The target was a transglycosylase SLT domain-containing protein from Vibrio parahaemolyticus, possibly just one domain of the full protein. The site combined loops near the start of the sequence with neighboring helices, presenting aromatic and aliphatic side chains bordered by polar and acidic ones.

Target sequence: TESSFNPYAVSWANAYGLMQVVPKTAGRDVFKLVKKRSGQPSPEYLFNPENNIDTGTAYFYILKNRYLREVRHPTSLEYSMISAYNGGTGGVLNTFQRSDRKRAMQDLNSLQPNQVYWALTKKHPNAEARRYL

The binder was an antibody Fv, numbered here sequentially along each chain.

Starting design: VH: DVQLQESGPSLVKPSQTLSLTCSVTGDSILVNVWSWIRKFPGNRLEYMGYVALFGYTSYNPSLKSRISITRDTSKNQYYLDLNSVTTEDTATYYCANLFRGYWGQGTLVTVSA VL: DIVLTQSPATLSVTPGNSVSLSCRASQSVSSVLHWYQQKSHESPRLLIKYASTRASGIPSRFSGSGSGTDFTLSINSVETEDFGMYFCQQFGSKTLTFGGGTKLEIK

This is the structural model for those sequences.
Amino acid sequence: TESSFNPYAVSWANAYGLMQVVPKTAGRDVFKLVKKRSGQPSPEYLFNPENNIDTGTAYFYILKNRYLREVRHPTSLEYSMISAYNGGTGGVLNTFQRSDRKRAMQDLNSLQPNQVYWALTKKHPNAEARRYL
Amino acid sequence: DVQLQESGPSLVKPSQTLSLTCSVTGDSILVNVWSWIRKFPGNRLEYMGYVALFGYTSYNPSLKSRISITRDTSKNQYYLDLNSVTTEDTATYYCANLFRGYWGQGTLVTVSA
Amino acid sequence: DIVLTQSPATLSVTPGNSVSLSCRASQSVSSVLHWYQQKSHESPRLLIKYASTRASGIPSRFSGSGSGTDFTLSINSVETEDFGMYFCQQFGSKTLTFGGGTKLEIK
């Protein structure tokens, strides 16, 4: 996939900047859990490339260390983090079990990484997330 | 500590494809922005492009018809392919994370018949 | 593309003296301008981010100023280890560009 270098990019899904951070979800989580701030980052904050990359990177590690920590295989974790970054943790969970996190993690962990990959690319409820694995 | 290391041929013939590898240790290439920069004889630096999250790429428009930057997250490596090279592509090539200030040591590539 | 013009091309200075290096942009880049140092046979080293913020580990004798189109890197009391090339770099547009560099050499 190819795109222009554009620190001011805004997608139709309200994702901002070089790492396409969504203020109300990824940004809010980073502010709450890493920056210890209320609210969410402004568009101006996210248009700054350093802030944008810092925020996106922090959110990736929140996914790794908090929301998806129960994913056991490193490769499956990587696929799940990429999918969750684009479509949210809820979408990853719903690919495997609707509204049952514990069961979703059990199902995910029962699969080989290539099976997790196919599930996320073929069954994820968010079409955008399916395209970015 | 984060380290970047370029590898690949030092000599490429005109019209061939120049292919380089950047190996990254100490940080994951899944996130952040990972760039290729070159320095020509005479000390002129040129941004070539980057690869980022989800495999998104951005290329210098002057190179867009000839350049490809890809990655292999399982090896924590990213790559430069520059097609149809001429002697004007002789330069020292660097991989870099420009926003974190990390650069590789650079590798001189000479394009000569 | 935004052209960055650095002047002078070469600047000779006796250690202990202070210098200023100029970078002028063909269009406004706001404050989205970085300064790099590159010594012989080394990779570029980030000195100043966003026109005026020193990068981690950079001595306080380095400072940056300016916005829009005119930018200055100042080195107070130049030390022998400071000799080498200095580049400005902008990313306030779709394509990153670098200036042509200023060589700082011993007088």

All structures and binding outcomes were computed, with no affinity measurements behind them.

In the starting model, heavy-chain L30, V31, N32 and V33 of CDR-H1 lay across the target's I53, T57 and F60. In CDR-H2, heavy-chain Y50 met target F5, heavy-chain L53 and F54 covered target M19, F60, I82 and Y85, and heavy-chain T57 hydrogen-bonded to target S3. Heavy-chain F99 rested on target L18, P49 and I53, and heavy-chain K64 on target E2. Light-chain K49, Y50 and F91 gathered around target N48, P49 and E50. Each variant was made from the best design so far, the incumbent, and compared with it.

The first variant, heavy-chain Y56E, was disfavored by the calculation. The CDR-H2 tyrosine had only grazed target T1, S3 and Y132, yet with glutamate the complex could not be placed reliably. The ring may have covered the edge of the site in a way that a flexible, charged side chain could not. The starting design remained the incumbent.

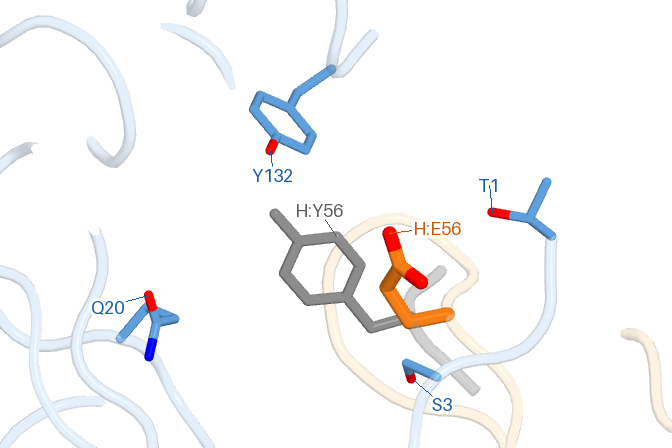
Heavy-chain Y56E near target T1, S3, Q20 and Y132, with the old side chain gray, the new one orange and target residues blue. Dashes in these pictures mark polar contacts in a single prediction; only those that persist from model to model count as bonds in the text.

Heavy-chain V31I together with light-chain F91A gave a poorer predicted binder. The valine had packed against target T57 and F60, and the CDR-L3 phenylalanine against target P49. No dependable binding geometry emerged. Isoleucine might have crowded the first contact, while alanine removed a ring well suited to lying against proline, but the two effects could not be separated.

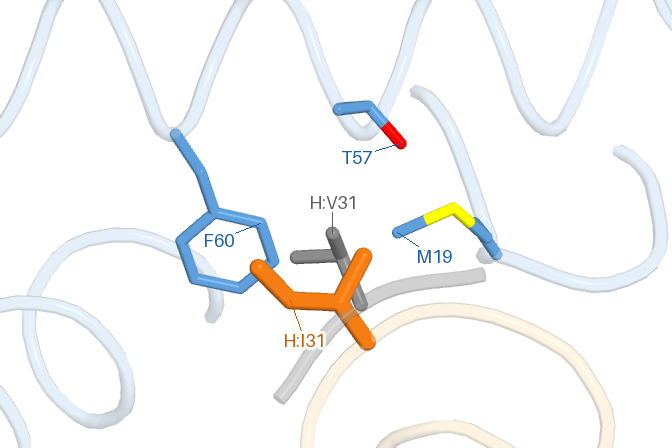
Heavy-chain V31I beside target M19, T57 and F60.

Heavy-chain F54N was predicted to be neutral and was not adopted. The phenylalanine had packed on target I82 and Y85; asparagine kept the Y85 contact, and its backbone hydrogen-bonded to target N86. Heavy-chain Y47 reached target F5, and heavy-chain Y50 and S58 bonded to the backbone of target L18 and S3, respectively, while heavy-chain T57 lost a bond to S3. The new contacts plausibly offset the smaller hydrophobic surface.

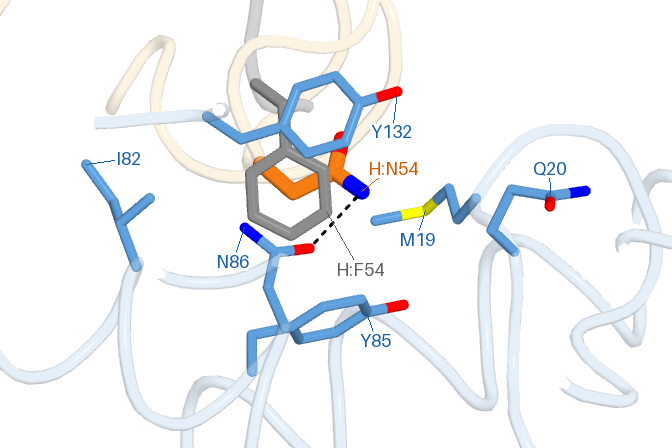
Heavy-chain F54N among target M19, Q20, I82, Y85, N86 and Y132.

Heavy-chain F99P was expected to reduce affinity. This CDR-H3 ring had spanned target L18, P49 and I53, and the proline variant had no well-defined pose. Proline is much shorter and restricts the backbone, so it probably left that nonpolar patch uncovered and may also have distorted the loop.

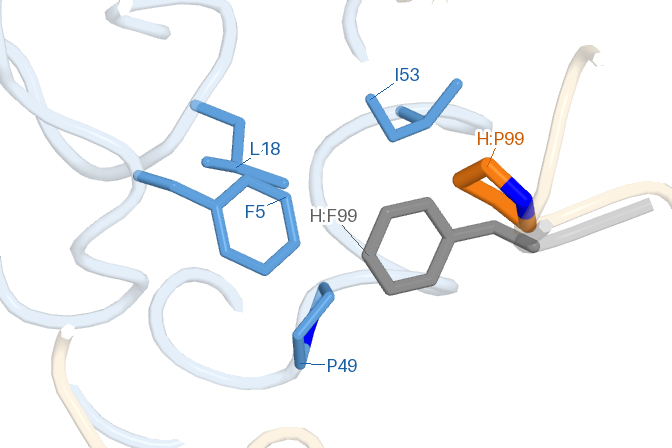
Heavy-chain F99P facing target F5, L18, P49 and I53.

The calculation favored light-chain T95S, which became the incumbent. The CDR-L3 threonine had made no consistent contact with the target, and serine only brushed target F5. Further away, heavy-chain V31 gained packing on target Y61, and heavy-chain S58 bonded to the backbone of target S3. Removing a methyl group may have let the Fv settle more closely, since the serine's own contact seemed too light to explain the gain.

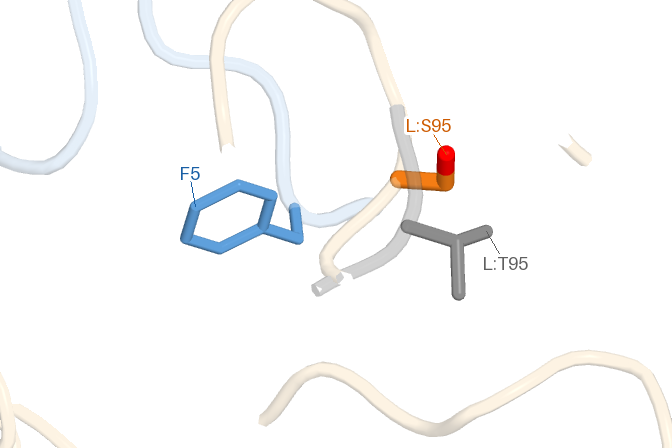
Light-chain T95S next to target F5.

Heavy-chain Y50F was predicted to be deleterious. The tyrosine had packed on target F5, and although phenylalanine retained the ring, the binding mode became uncertain. That pointed to a role for the hydroxyl. It had bonded to the backbone of target L18 in the heavy-chain F54N model, but no such bond was established in the incumbent, so the reason remained tentative.

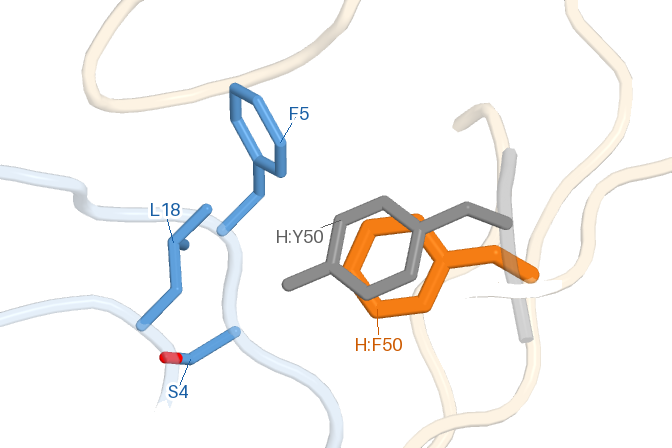
Heavy-chain Y50F with target S4, F5 and L18.

Pairing heavy-chain N32D with heavy-chain F54G was also disfavored by the calculation. In the incumbent, the asparagine lay in loose contact with target M19, I53 and T57, while the phenylalanine packed against target F60, M81, I82 and Y85. The variant could not be docked with confidence. A charge beside nonpolar residues and the loss of an entire side chain were both plausible costs. The earlier tolerance of asparagine at heavy-chain position 54 did not establish that glycine would do.

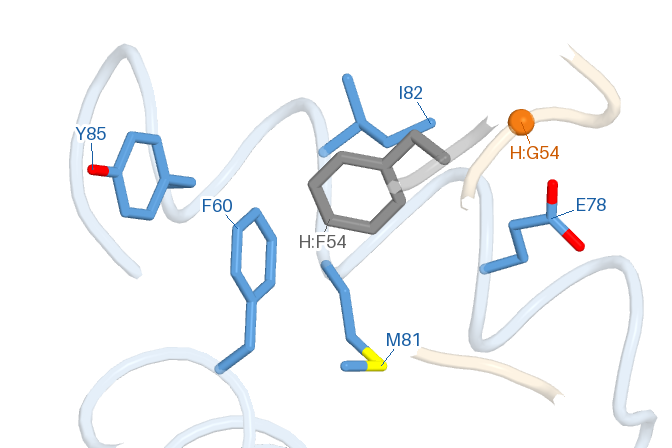
Heavy-chain F54G opposite target F60, E78, M81, I82 and Y85.

A variant carrying heavy-chain T57R and light-chain S95M was a poorer predicted binder. The threonine had paired backbone to backbone with target T1 and S3 and also bonded to the T1 backbone through its side chain; the serine had sat lightly against target F5. Both replacements were considerably longer, and no reliable pose was found. Either could have disturbed the close approach to the target's N-terminal loop.

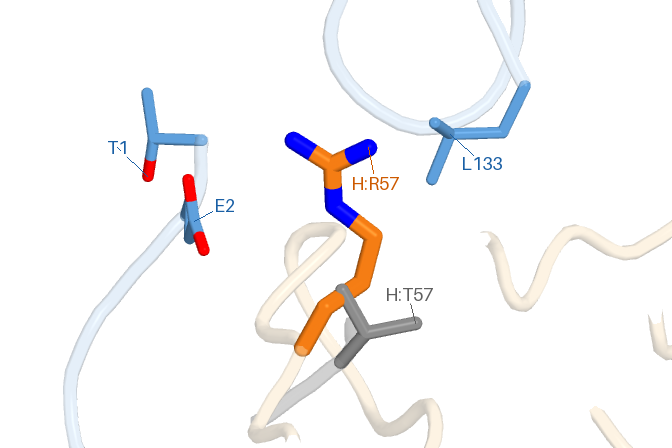
Heavy-chain T57R near target T1, E2 and L133.

Heavy-chain N32F with heavy-chain T57Q was expected to reduce affinity sharply. The asparagine's light contacts with target M19, I53 and T57 and the threonine's hydrogen bonds to target T1 and S3 gave way to an unresolved interface. Phenylalanine may have been too bulky for the space, or glutamine may have upset the backbone pairing. Neither was tested alone.

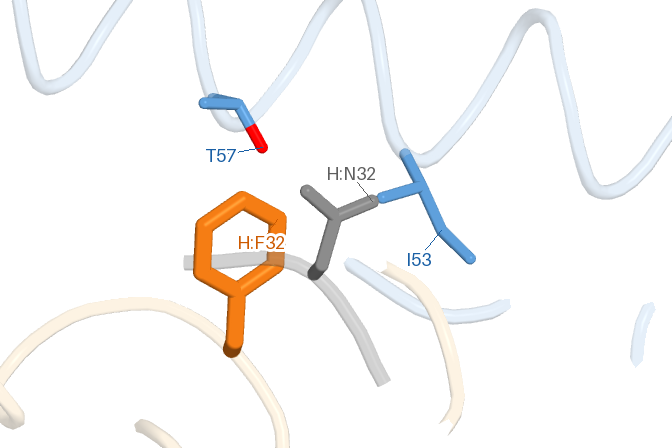
Heavy-chain N32F beside target I53 and T57.

Heavy-chain F99P was then tried in the light-chain T95S background and was predicted to be strongly deleterious. Here the phenylalanine had contacted target F5 as well as L18, P49 and I53, and proline again left the pose undetermined. The agreement across both backgrounds suggested that this residue anchored the middle of the interface.

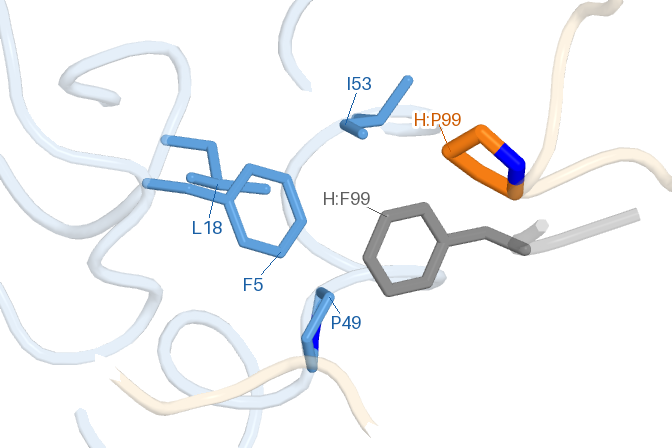
Heavy-chain F99P with the surrounding target residues F5, L18, P49 and I53.

Light-chain Y50R was disfavored by the calculation. The CDR-L2 tyrosine had hydrogen-bonded to target N48 and packed on N48 and E50, whereas arginine formed a salt bridge with E50. Heavy-chain L30 gained target E78, but heavy-chain F54 traded target F60 and M81 for N86, and heavy-chain S58 lost its bond to target S3. Light-chain K49 had already supplied a positive partner for E50, so another charge apparently did not repay the lost ring and the changes across the interface.

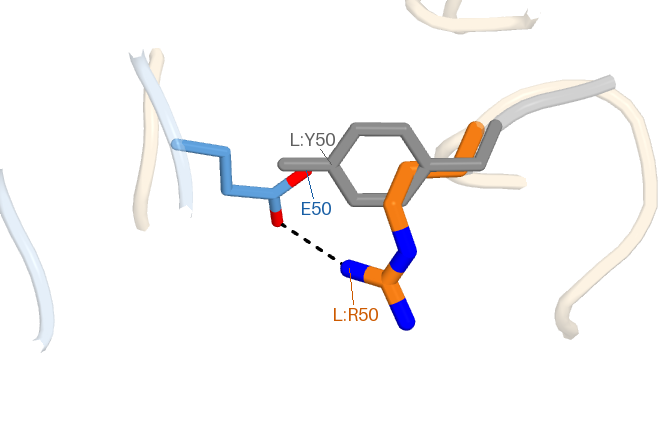
Light-chain Y50R at target E50, with the old binder laid onto the new pose.

Light-chain V32A was expected to enhance affinity and was carried forward alongside light-chain T95S. Both valine and alanine at this CDR-L1 position made only marginal contact with target Y8. The one gain was elsewhere, where heavy-chain Y47 packed on target F5. A smaller side chain may have eased the approach to the target's loop, although the local contacts did not explain the result.

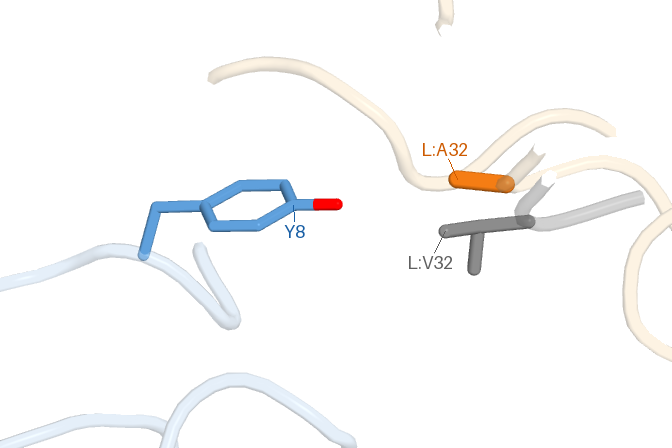
Light-chain V32A next to target Y8.

Combining light-chain K49V and L96F produced a much poorer predicted binder. The framework lysine had formed a salt bridge with target E50, and the CDR-L3 leucine had packed on target F5. The variant had no trustworthy pose. Valine could not preserve the charge pair, and phenylalanine may have overfilled the space around F5, but the share of each was unknown.

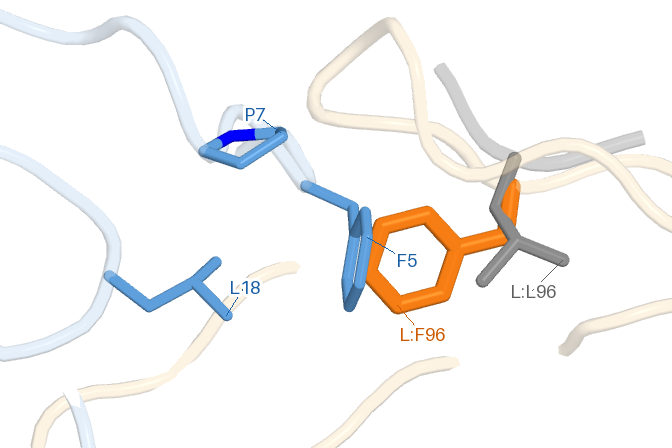
Light-chain L96F near target F5, P7 and L18, with the variant laid onto the earlier design's pose.

Heavy-chain A52K with light-chain A55V was predicted to be beneficial, and both mutations entered the incumbent. Neither alanine had held a steady target contact. The new CDR-H2 lysine hydrogen-bonded to the backbone of target L18 and packed on M19, while the CDR-L2 valine stayed out of contact. Heavy-chain K64 gained a salt bridge with target E2 and light-chain K94 reached target N6, although heavy-chain Y47 left target F5 and heavy-chain S58 lost a bond to target S4. Lysine suited this spot chemically, with a hydrocarbon stem for the methionine and an amine for a backbone carbonyl. An indirect contribution from the valine could not be excluded.

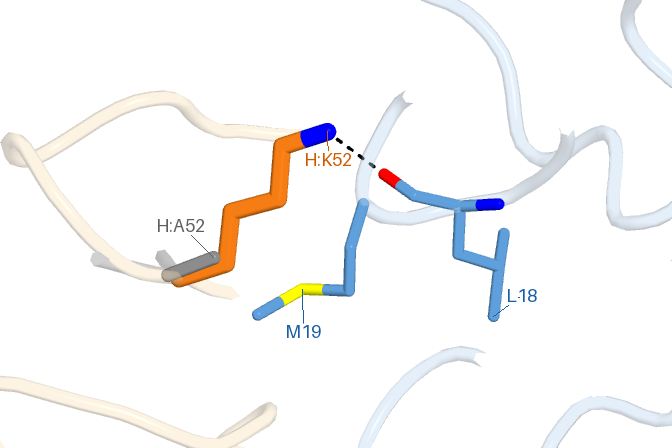
Heavy-chain A52K beside target L18 and M19.

The calculation strongly disfavored heavy-chain Y56D. Tyrosine had packed on target T1, and aspartate hydrogen-bonded to it instead. Heavy-chain L30, L53 and T57 gained contacts with target E78, F60 and T1, respectively, while heavy-chain F54 lost target M81 and light-chain K94 lost target N6. Together with the glutamate result, this suggested that the position needed the ring's bulk or tolerated negative charge poorly, even when a hydrogen bond was available.

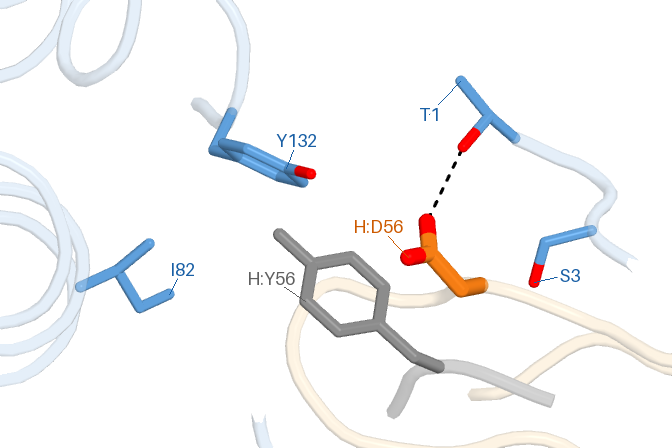
Heavy-chain Y56D among target T1, S3, I82 and Y132.

Heavy-chain Y59L with light-chain S93I left predicted binding essentially unchanged, and the incumbent stood. Leucine exchanged the tyrosine's faint contact with target S3 for packing on E2. Isoleucine lost the serine's glancing contacts with target F5, P7 and Y8, and heavy-chain T57 gained a backbone bond to target T1. These peripheral changes may have been individually minor or may have canceled.

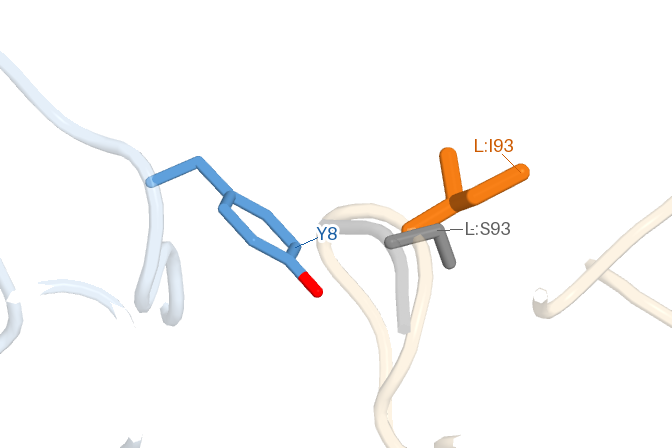
Light-chain S93I near target Y8.

The best design overall carried heavy-chain A52K and light-chain V32A, A55V and T95S. It was a far better predicted binder than the starting design, though its interface was modelled with only moderate confidence.

Final design: VH: DVQLQESGPSLVKPSQTLSLTCSVTGDSILVNVWSWIRKFPGNRLEYMGYVKLFGYTSYNPSLKSRISITRDTSKNQYYLDLNSVTTEDTATYYCANLFRGYWGQGTLVTVSA VL: DIVLTQSPATLSVTPGNSVSLSCRASQSVSSALHWYQQKSHESPRLLIKYASTRVSGIPSRFSGSGSGTDFTLSINSVETEDFGMYFCQQFGSKSLTFGGGTKLEIK

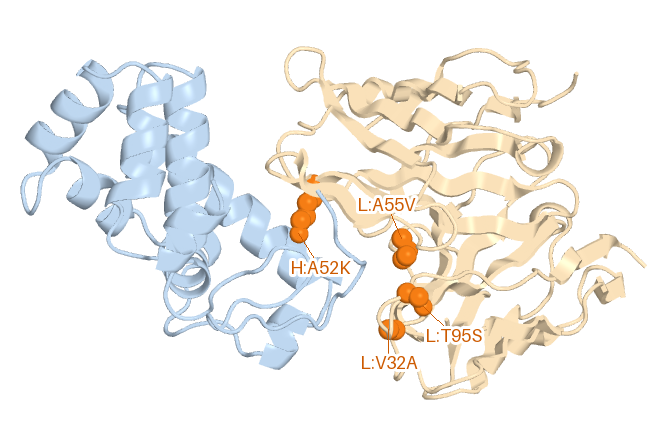
The whole final complex, with the target pale blue, the binder pale orange and side chains that differ from the start shown as orange spheres.

For this target, the predictions favored a hydrophobic center, with heavy-chain F99 across target F5, L18, P49 and I53, supported by heavy-chain Y50 and light-chain F91 and L96. Heavy-chain residues 30 to 33, L53 and F54 covered the helical face, where asparagine was a tolerated alternative at position 54. Polar interactions framed that center: heavy-chain T57 and S58 bonded to the target's N-terminal loop, heavy-chain K52 reached the target L18 backbone, and heavy-chain K64 and light-chain K49 paired with target E2 and E50. Several of these positions were changed only in pairs or never varied, so their individual importance remained an inference.

The clearest predicted preferences were for small side chains at light-chain positions 32 and 95 and for keeping tyrosine at heavy-chain positions 50 and 56 and light-chain position 50. The calculations argued against proline at heavy-chain position 99, acids at heavy-chain position 56 and, less certainly, longer side chains at heavy-chain position 57. They favored adding polar contacts while preserving the existing packing, and disfavored giving up either heavy-chain Y56 or light-chain Y50 for a new hydrogen bond or salt bridge.